A binder for this site on a Rhodococcus NUDIX hydrolase has to cover a chemically mixed surface. Loops rich in proline and glycine offer nonpolar patches and exposed backbone, while acidic and basic side chains lie close by. All effects on binding described here, and the structures behind them, are predictions rather than measurements.

Target sequence: MALMRLRHSARGLVVDDQSRLLLYRYIAPGGGLTVWCPPGGGLEGDETPPEALARELDEEIGLRDYGAATHVWHEEIHDPTILPGWDGAINDYFLVPVAAAFEPCGSLGREALAAELVEHFEWWSVDRLLSHNGREVFGPRDLPDRFVRLVKDGPSSAPDRFVRSP

Starting binder, a helical miniprotein of 66 residues: MSEEDKKIKEIIEDFMTGEMKYLKEKGINDFEEIRRYFNSILADYTLENPKLRKYQEELFEKLKKQ

Computed backbone of the complex, before any changes:
């Protein structure tokens, strides 16, 4: 009986007063793929997910003084082929309302997706998420549908949980 | 067979073909590391879809040999 080692990340669904979602764009350098995902990253040391969220939002987009962050989604990916030394990943997503859209300006550079690539953030309206052309990849894949439901219905009493495996 | 699976195959092919060409042109030849990179990017499409996972693996071997 073996326990799975899952790399744990916290991510912010940063939403402005017009229900627009802030997403980071990664363009694969070969040009065949564009990926949009919420800002965030892996837990470090003994951090809780909210502590990691606070650090990552400051580092990546310069966001510090937000109110309560609500844990809305818990995603597990059970796939040992995606991260060396891990059996998969956990992503915990937090709803982070802000008073208005802003220009992201992070305090630390991140090498992962962006070293020689275009680093770019955009605010996505609900209408844009619903009408995307299907060649854009989101992390998570069903982010548009999940976010639209979140805006419509608000957070559930507990985070929605979903598990993905090969 | 499904129309969605056909679109996903196109996404996989466009990404992997473009990335393999780019990486080879940069002189990057650690193909097991490239495989892990492709697996991480494409996981959302191939999780719970063994036909697409198999397609990805077969395409990877084809592109590696080119």
């Amino acid at each position: 009986m073996a326990l799975m080692r899952l790399r744990h990340s916290a991510r912010g669904l940063v939403v402005d007063d017009q229900s627009r979602l802030l997403l980071y764009r990664y363009i694969a350098p070969g040009g065949g793929l564009t990926v949009w995902c919420p800002p965030g990253g892996g837990l470090e040391g003994d951090e809780t997910p909210p502590e990691a969220l606070a650090r990552e939002l400051d580092e990546e987009i310069g966001l510090r003084d937000y109110g309560a962050a609500t844990h809305v989604w818990h995603e597990e990916i059970h796939d040992p082929t995606i991260l060396p030394g891990w059996d998969g990943a956990i992503n915990d997503y937090f709803l982070v309302p802000v008073a208005a859209a802003f220009e992201p300006c992070g305090s630390l550079g991140r090498e992962a997706l962006a070293a020689e690539l275009v680093e770019h953030f955009e605010w996505w309206s609900v209408d844009r998420l619903l009408s995307h052309n299907g060649r854009e990849v989101f992390g998570p894949r069903d982010l548009p549908d999940r976010f639209v439901r979140l805006v419509k219905d608000g957070p559930s009493s507990a985070p929605d949980r979903f598990v993905r495996s090969p | 067979m499904s129309e969605e699976d056909k679109k996903i195959k196109e996404i996989i092919e466009d990404f992997m073909t473009g990335e393999m060409k780019y990486l080879k042109e940069k002189g990057i030849n650690d193909f097991e590391e490239i495989r892990r990179y492709f697996n991480s990017i494409l996981a959302d499409y191939t999780l719970e879809n063994p036909k697409l996972r198999k397609y990805q693996e077969e395409l990877f071997e084809k592109l590696k040999k080119q």

Each variant is compared with the parent sequence, the best design up to that point. Substitutions always refer to the binder.

## Variant 1

The substitution p.Ile41Gln replaces a helix 2 residue that only grazes target Tyr26 and Leu33. It is predicted to diminish binding sharply, and no reliable pose emerges. Such light contact hardly explains the loss; isoleucine may support the binder's own core.

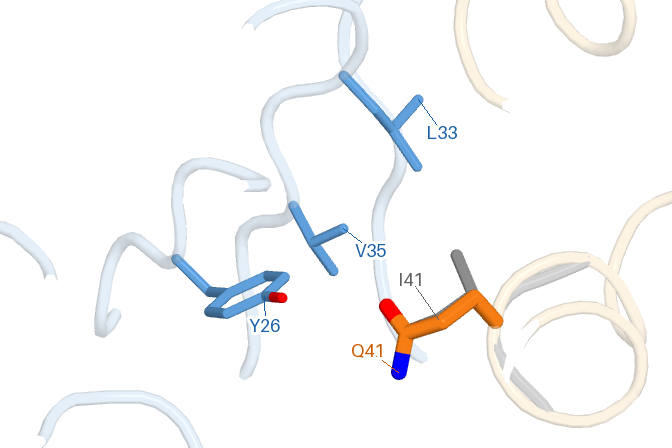
Close-up of p.Ile41Gln on the parent's pose near target Tyr26, Leu33 and Val35, with the old side chain gray, the new one orange and target residues blue. In every panel, a dashed line is a polar contact in that particular model; the description keeps to bonds found in a majority of the models.

## Variant 2

Also in helix 2, p.Arg36Glu reverses the charge of a residue resting against target Pro84. The variant is predicted to bind much worse and cannot be placed with confidence. Glutamate, shorter and acidic, probably covers the proline ring poorly.

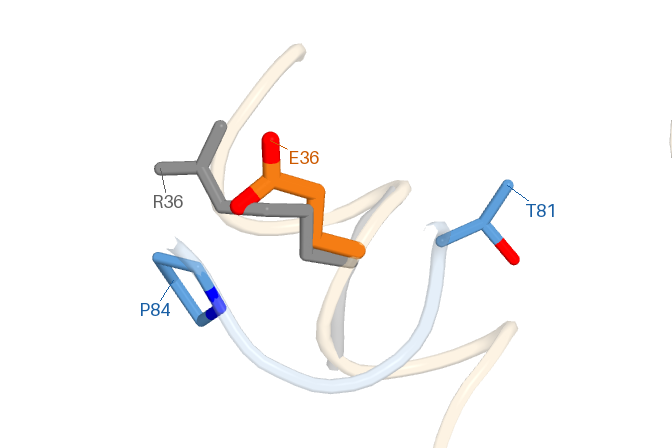
The p.Arg36Glu substitution, overlaid on the parent's pose, beside target Thr81 and Pro84.

## Variant 3

In the loop after helix 2, p.Glu48Gln alters a residue whose backbone hydrogen-bonds to that of target Ser165. The variant is predicted to bind worse, with an uncertain pose. Glutamine could make the same backbone bond, so the lost charge may matter, given the target's nearby arginines.

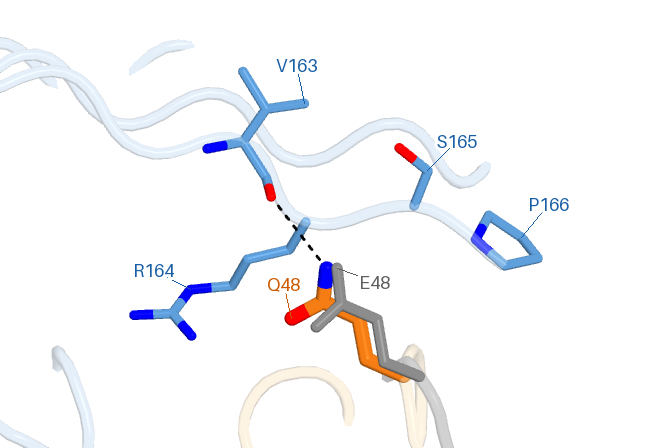
Position 48 with p.Glu48Gln, near target Arg164, Ser165 and Pro166.

## Variant 4

This variant combines p.Ile11Asn, p.Phe15Thr and p.Leu47Gln. In helix 1, Ile11 brushes target Leu33 and Gly134, and Phe15 lies against target Ala28 and Leu33; the loop residue Leu47 meets target Asp79, Arg164, Ser165 and Pro166. Predicted binding falls steeply, leaving no dependable pose. Making three hydrophobic side chains polar probably undermines packing, though their individual shares are unknown.

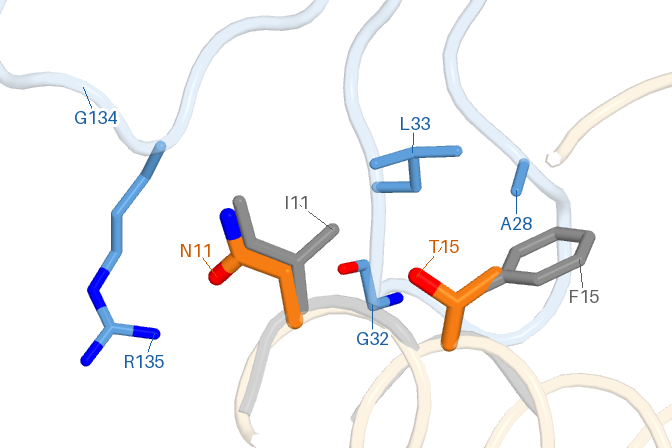
The p.Phe15Thr and p.Ile11Asn substitutions on the parent's pose, near target Ala28, Leu33 and Gly134.

## Variant 5

On its own, p.Leu47Ile reshapes the side chain lying against target Asp79 and Arg164 to Pro166. It is predicted to boost binding and joins the parent sequence. Isoleucine keeps the same partners, so its branching near the backbone may simply fit better. Elsewhere, binder Ile11 gains contact with target Val137, binder Glu19 leaves target Pro29, and binder Glu48 loses its backbone bond.

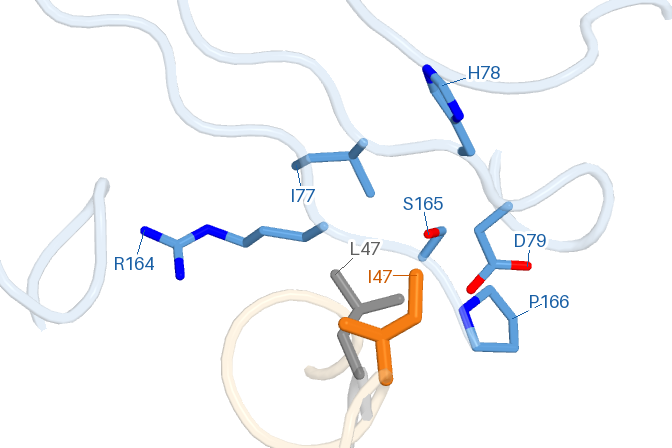
Position 47 with p.Leu47Ile, among target Ile77, Asp79, Arg164 and Pro166.

## Variant 6

Here p.Arg36Leu, p.Ile41Tyr and p.Ile47His come together. Arg36 contacts target Pro84, Ile41 skims target Leu33, and Ile47 sits against target Asp79 and Arg164 to Pro166. The combination is predicted to bind far worse, with no trustworthy pose. Rings at 41 or 47 might fit poorly, but no single cause is isolated.

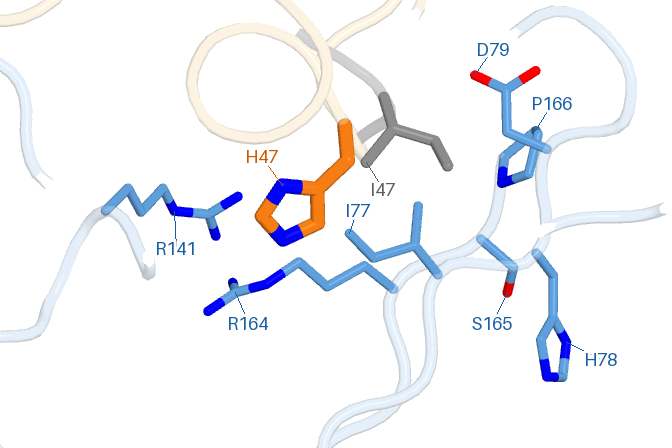
The p.Ile47His substitution on the parent's pose, near target Asp79, Arg164 and Pro166.

## Variant 7

In helix 1, p.Asp14Glu lengthens an acid that forms a salt bridge with target Arg135. Predicted binding is essentially unchanged, and Asp14 stays. The bridge persists, suggesting that the flexible arginine accommodates either length.

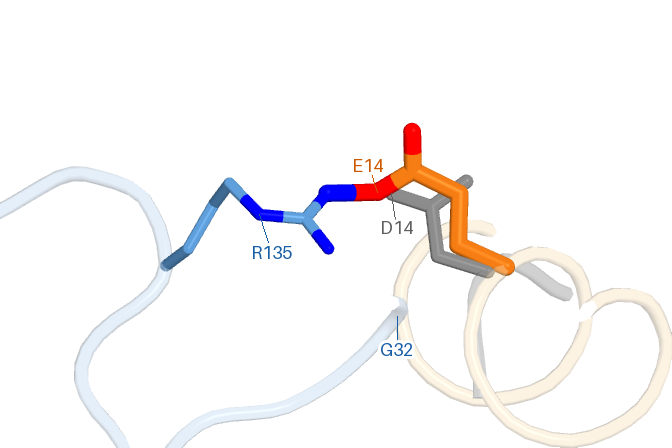
Position 14 with p.Asp14Glu, alongside target Gly32 and Arg135.

## Variant 8

The substitution p.Tyr22Lys removes a helix 1 ring lying on target Pro29 and Gly30. It is predicted to diminish binding greatly, and the pose becomes uncertain. A flat ring probably covers this proline and bare backbone better than a flexible, charged chain.

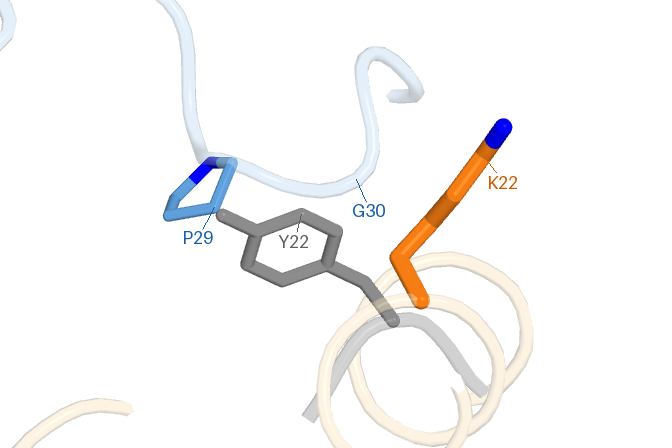
Position 22 with p.Tyr22Lys, next to target Pro29 and Gly30.

## Variant 9

This variant carries p.Ser40Tyr, p.Ile47Leu and p.Glu48Asp. In the parent sequence, Ser40 of helix 2 touches target Ile82, Ile47 meets target Asp79 and Arg164 to Pro166, and Glu48 pairs with target Arg141. It is predicted to bind worse. Tyr40 still touches target Ile82, Leu47 trades target Asp79 for Ile77, and Asp48 gives up the salt bridge for contact with target Arg164 and hydrogen bonds to Ser165. Binder Arg53 also reaches target Pro166. Restoring leucine plausibly contributes, given variant 5, as may the lost bridge.

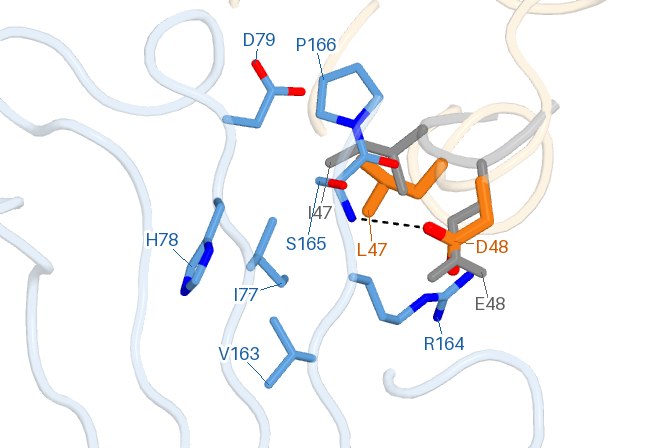
The p.Ile47Leu and p.Glu48Asp substitutions near target Ile77, Asp79, Arg164 and Ser165.

## Variant 10

The substitutions are p.Tyr22Ala, p.Arg36Leu and p.Tyr37Phe. Tyr22 covers target Pro29 and Gly30, Arg36 meets target Pro84, and Tyr37 in helix 2 hydrogen-bonds to target Tyr26. Together they are predicted to diminish binding substantially. Ala22 retains only target Gly30, Leu36 keeps target Pro84, and Phe37 settles against target Ala28 and Pro29. Binder Glu19 gains contacts with target Gly30 and Gly31. Losing the ring at 22, the hydroxyl at 37 or both is a likely cause.

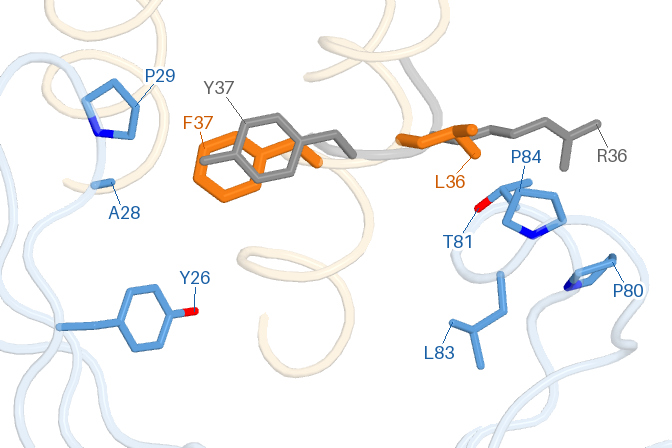
The p.Arg36Leu and p.Tyr37Phe substitutions with target Tyr26, Ala28, Pro29 and Pro84.

## Variant 11

Next, p.Glu10Lys accompanies p.Arg36Gln and p.Ile47Val. Glu10 in helix 1 pairs with target Arg135, Arg36 leans on target Pro84, and Ile47 contacts target Asp79 and Arg164 to Pro166. This variant is predicted to bind much worse and lacks a convincing pose. Shorter side chains at 36 and 47 may reduce packing, but their effects cannot be separated from the charge reversal.

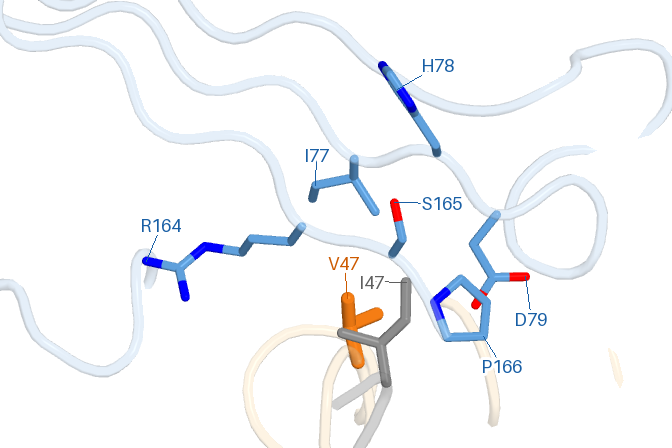
The p.Ile47Val substitution beside target Asp79, Arg164 and Pro166.

## Variant 12

Alone, p.Glu10Arg reverses the charge of a residue salt-bridged to target Arg135. Predicted binding holds about level, and Glu10 stays. Arg10 finds no lasting partner, so the bridge appears dispensable. By inference, positions 36 and 47 are the likelier sources of the loss in variant 11.

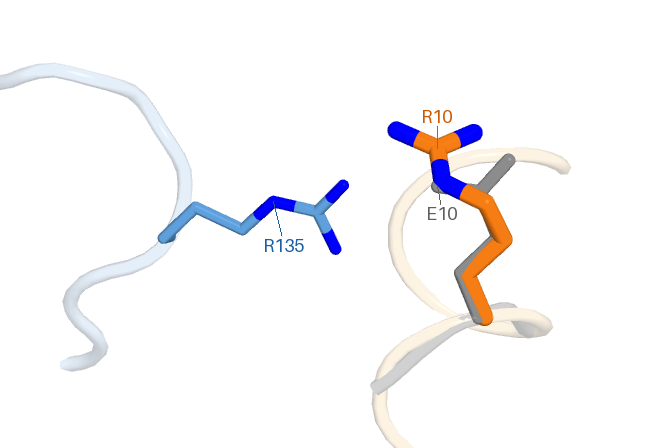
Position 10 with p.Glu10Arg, near target Arg135.

## Variant 13

With p.Glu13Lys, the charge changes at a helix 1 position that has no persistent target contact. The variant is predicted to bind about as well and is not retained. Lysine also stays clear of the target, presumably facing solvent.

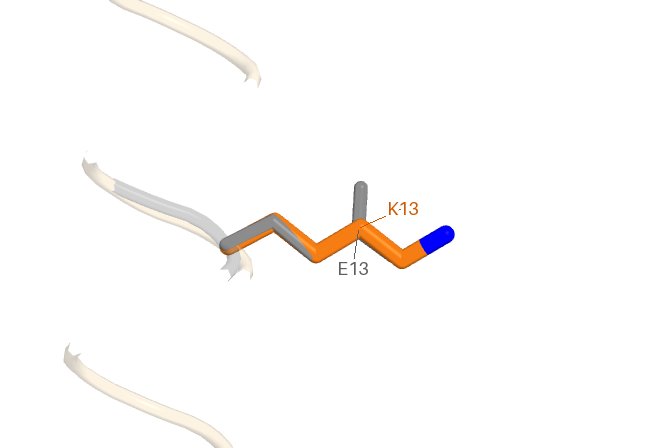
Position 13 with p.Glu13Lys, with no target residue close enough to draw.

## Variant 14

Early in helix 1, p.Lys7Gln neutralizes a residue in glancing contact with target Gly134. Predicted binding scarcely moves, so the parent sequence stands. Glutamine makes no stable contact, suggesting that the original one contributes little.

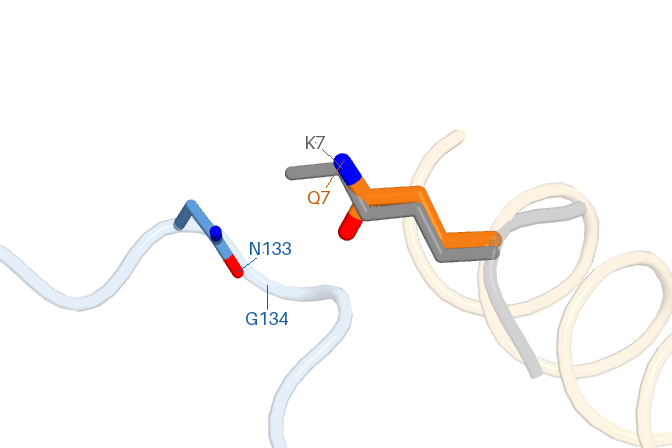
Position 7 with p.Lys7Gln, near target Asn133 and Gly134.

## Variant 15

The substitution p.Glu19Asp shortens a helix 1 acid that touches target Ala28 and hydrogen-bonds to the backbone of target Gly30. It is predicted to bind better and is carried forward. Aspartate keeps both interactions and adds target Pro29, although binder Tyr22 loses target Gly30. The shorter chain may hold the loop closer while giving up less flexibility.

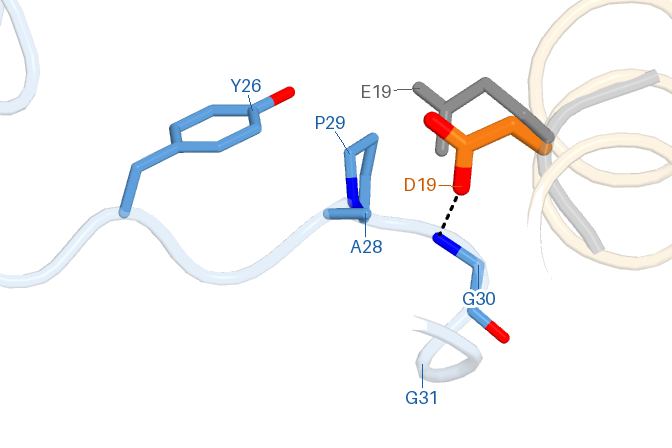
Position 19 with p.Glu19Asp, beside target Ala28, Pro29 and Gly30.

## Variant 16

This variant joins p.Met16Leu, p.Tyr37Phe and p.Gln66Glu. Neither Met16 in helix 1 nor the terminal Gln66 steadily touches the target, whereas Tyr37 hydrogen-bonds to target Tyr26. The set is predicted to diminish binding markedly. Leu16 and Glu66 remain out of contact, and Phe37 now meets target Leu113 and Leu117. Binder Tyr22 bonds to the backbone of target Glu116, while binder Asp19 loses target Pro29 and Gly30, suggesting a shifted pose. The missing hydroxyl, shared with variant 10, is a plausible cause, though never tested alone.

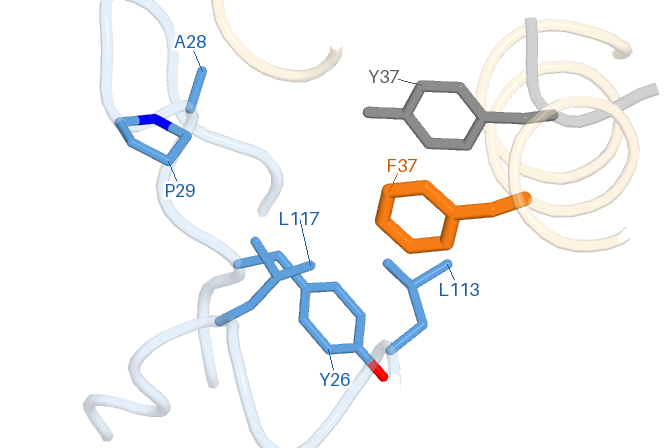
The p.Tyr37Phe substitution with target Tyr26, Leu113 and Leu117.

## Variant 17

Helix 2 receives p.Arg36Phe, p.Ala43Val and p.Tyr45Phe. Arg36 rests on target Pro84, Ala43 just reaches target Asp79 and Ile82, and Tyr45 lies against target Val137 and Arg141 while hydrogen-bonding to the Phe138 backbone. The trio is predicted to boost binding and becomes the parent sequence. Phe36 spreads across target Thr81 to Pro84, Val43 nestles against target Ile77, Asp79 and Ile82, and Phe45 keeps its packing without the hydrogen bond. Binder Glu4 gains a salt bridge to target Arg141, while binder Asp44 and Glu48 lose packing against target Arg164. Broader nonpolar coverage probably explains the gain, but no substitution can be credited individually.

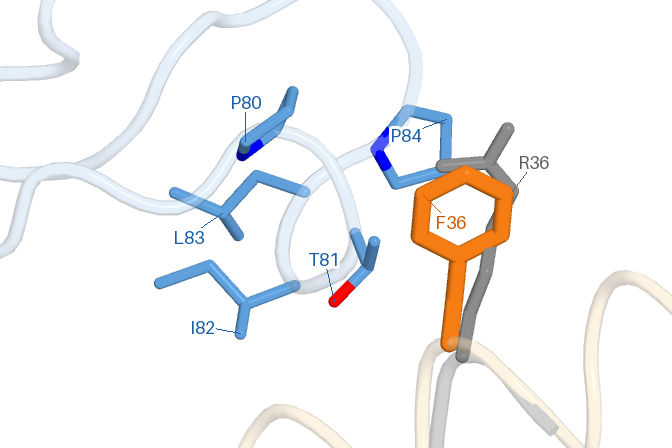
Position 36 with p.Arg36Phe, against target Thr81, Ile82, Leu83 and Pro84.

## The resulting design

The best design is variant 17, carrying p.Glu19Asp, p.Arg36Phe, p.Ala43Val, p.Tyr45Phe and p.Leu47Ile. It is predicted to bind far better than the starting binder, with a confidently modelled interface.

Its sequence: MSEEDKKIKEIIEDFMTGDMKYLKEKGINDFEEIRFYFNSILVDFTIENPKLRKYQEELFEKLKKQ

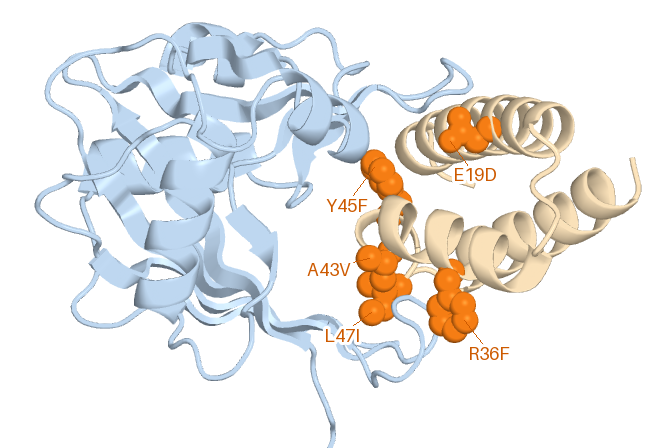
The whole complex, with the target pale blue, the binder pale orange and side chains that differ from the start as orange spheres.

## What the target asks of a binder

At the target loop from Ala28 to Leu33, the predictions favor a ring at binder position 22 and a short acid at 19, with Phe15 packing alongside. Along target Ile77 to Pro84, they favor nonpolar coverage by binder Phe36 and Val43, adopted together with Phe45, which faces target Val137 and Arg141. Binder position 47 does best with isoleucine, between target Asp79 and the C-terminal tail.

The modelled polar anchors include binder Tyr37 to target Tyr26, binder Asn39 to target Thr81, binder Asp44 to target Arg141 and Arg164, and binder Arg53 to target Asp79. Of these, only Tyr37 is varied here.

The predictions argue against an acid at binder position 36, lysine at 22, glutamine at 41 or 48 and, less certainly, removal of the Tyr37 hydroxyl. Binder positions 7, 10, 13 and 14 tolerate the single substitutions tried, with no clear predicted gain.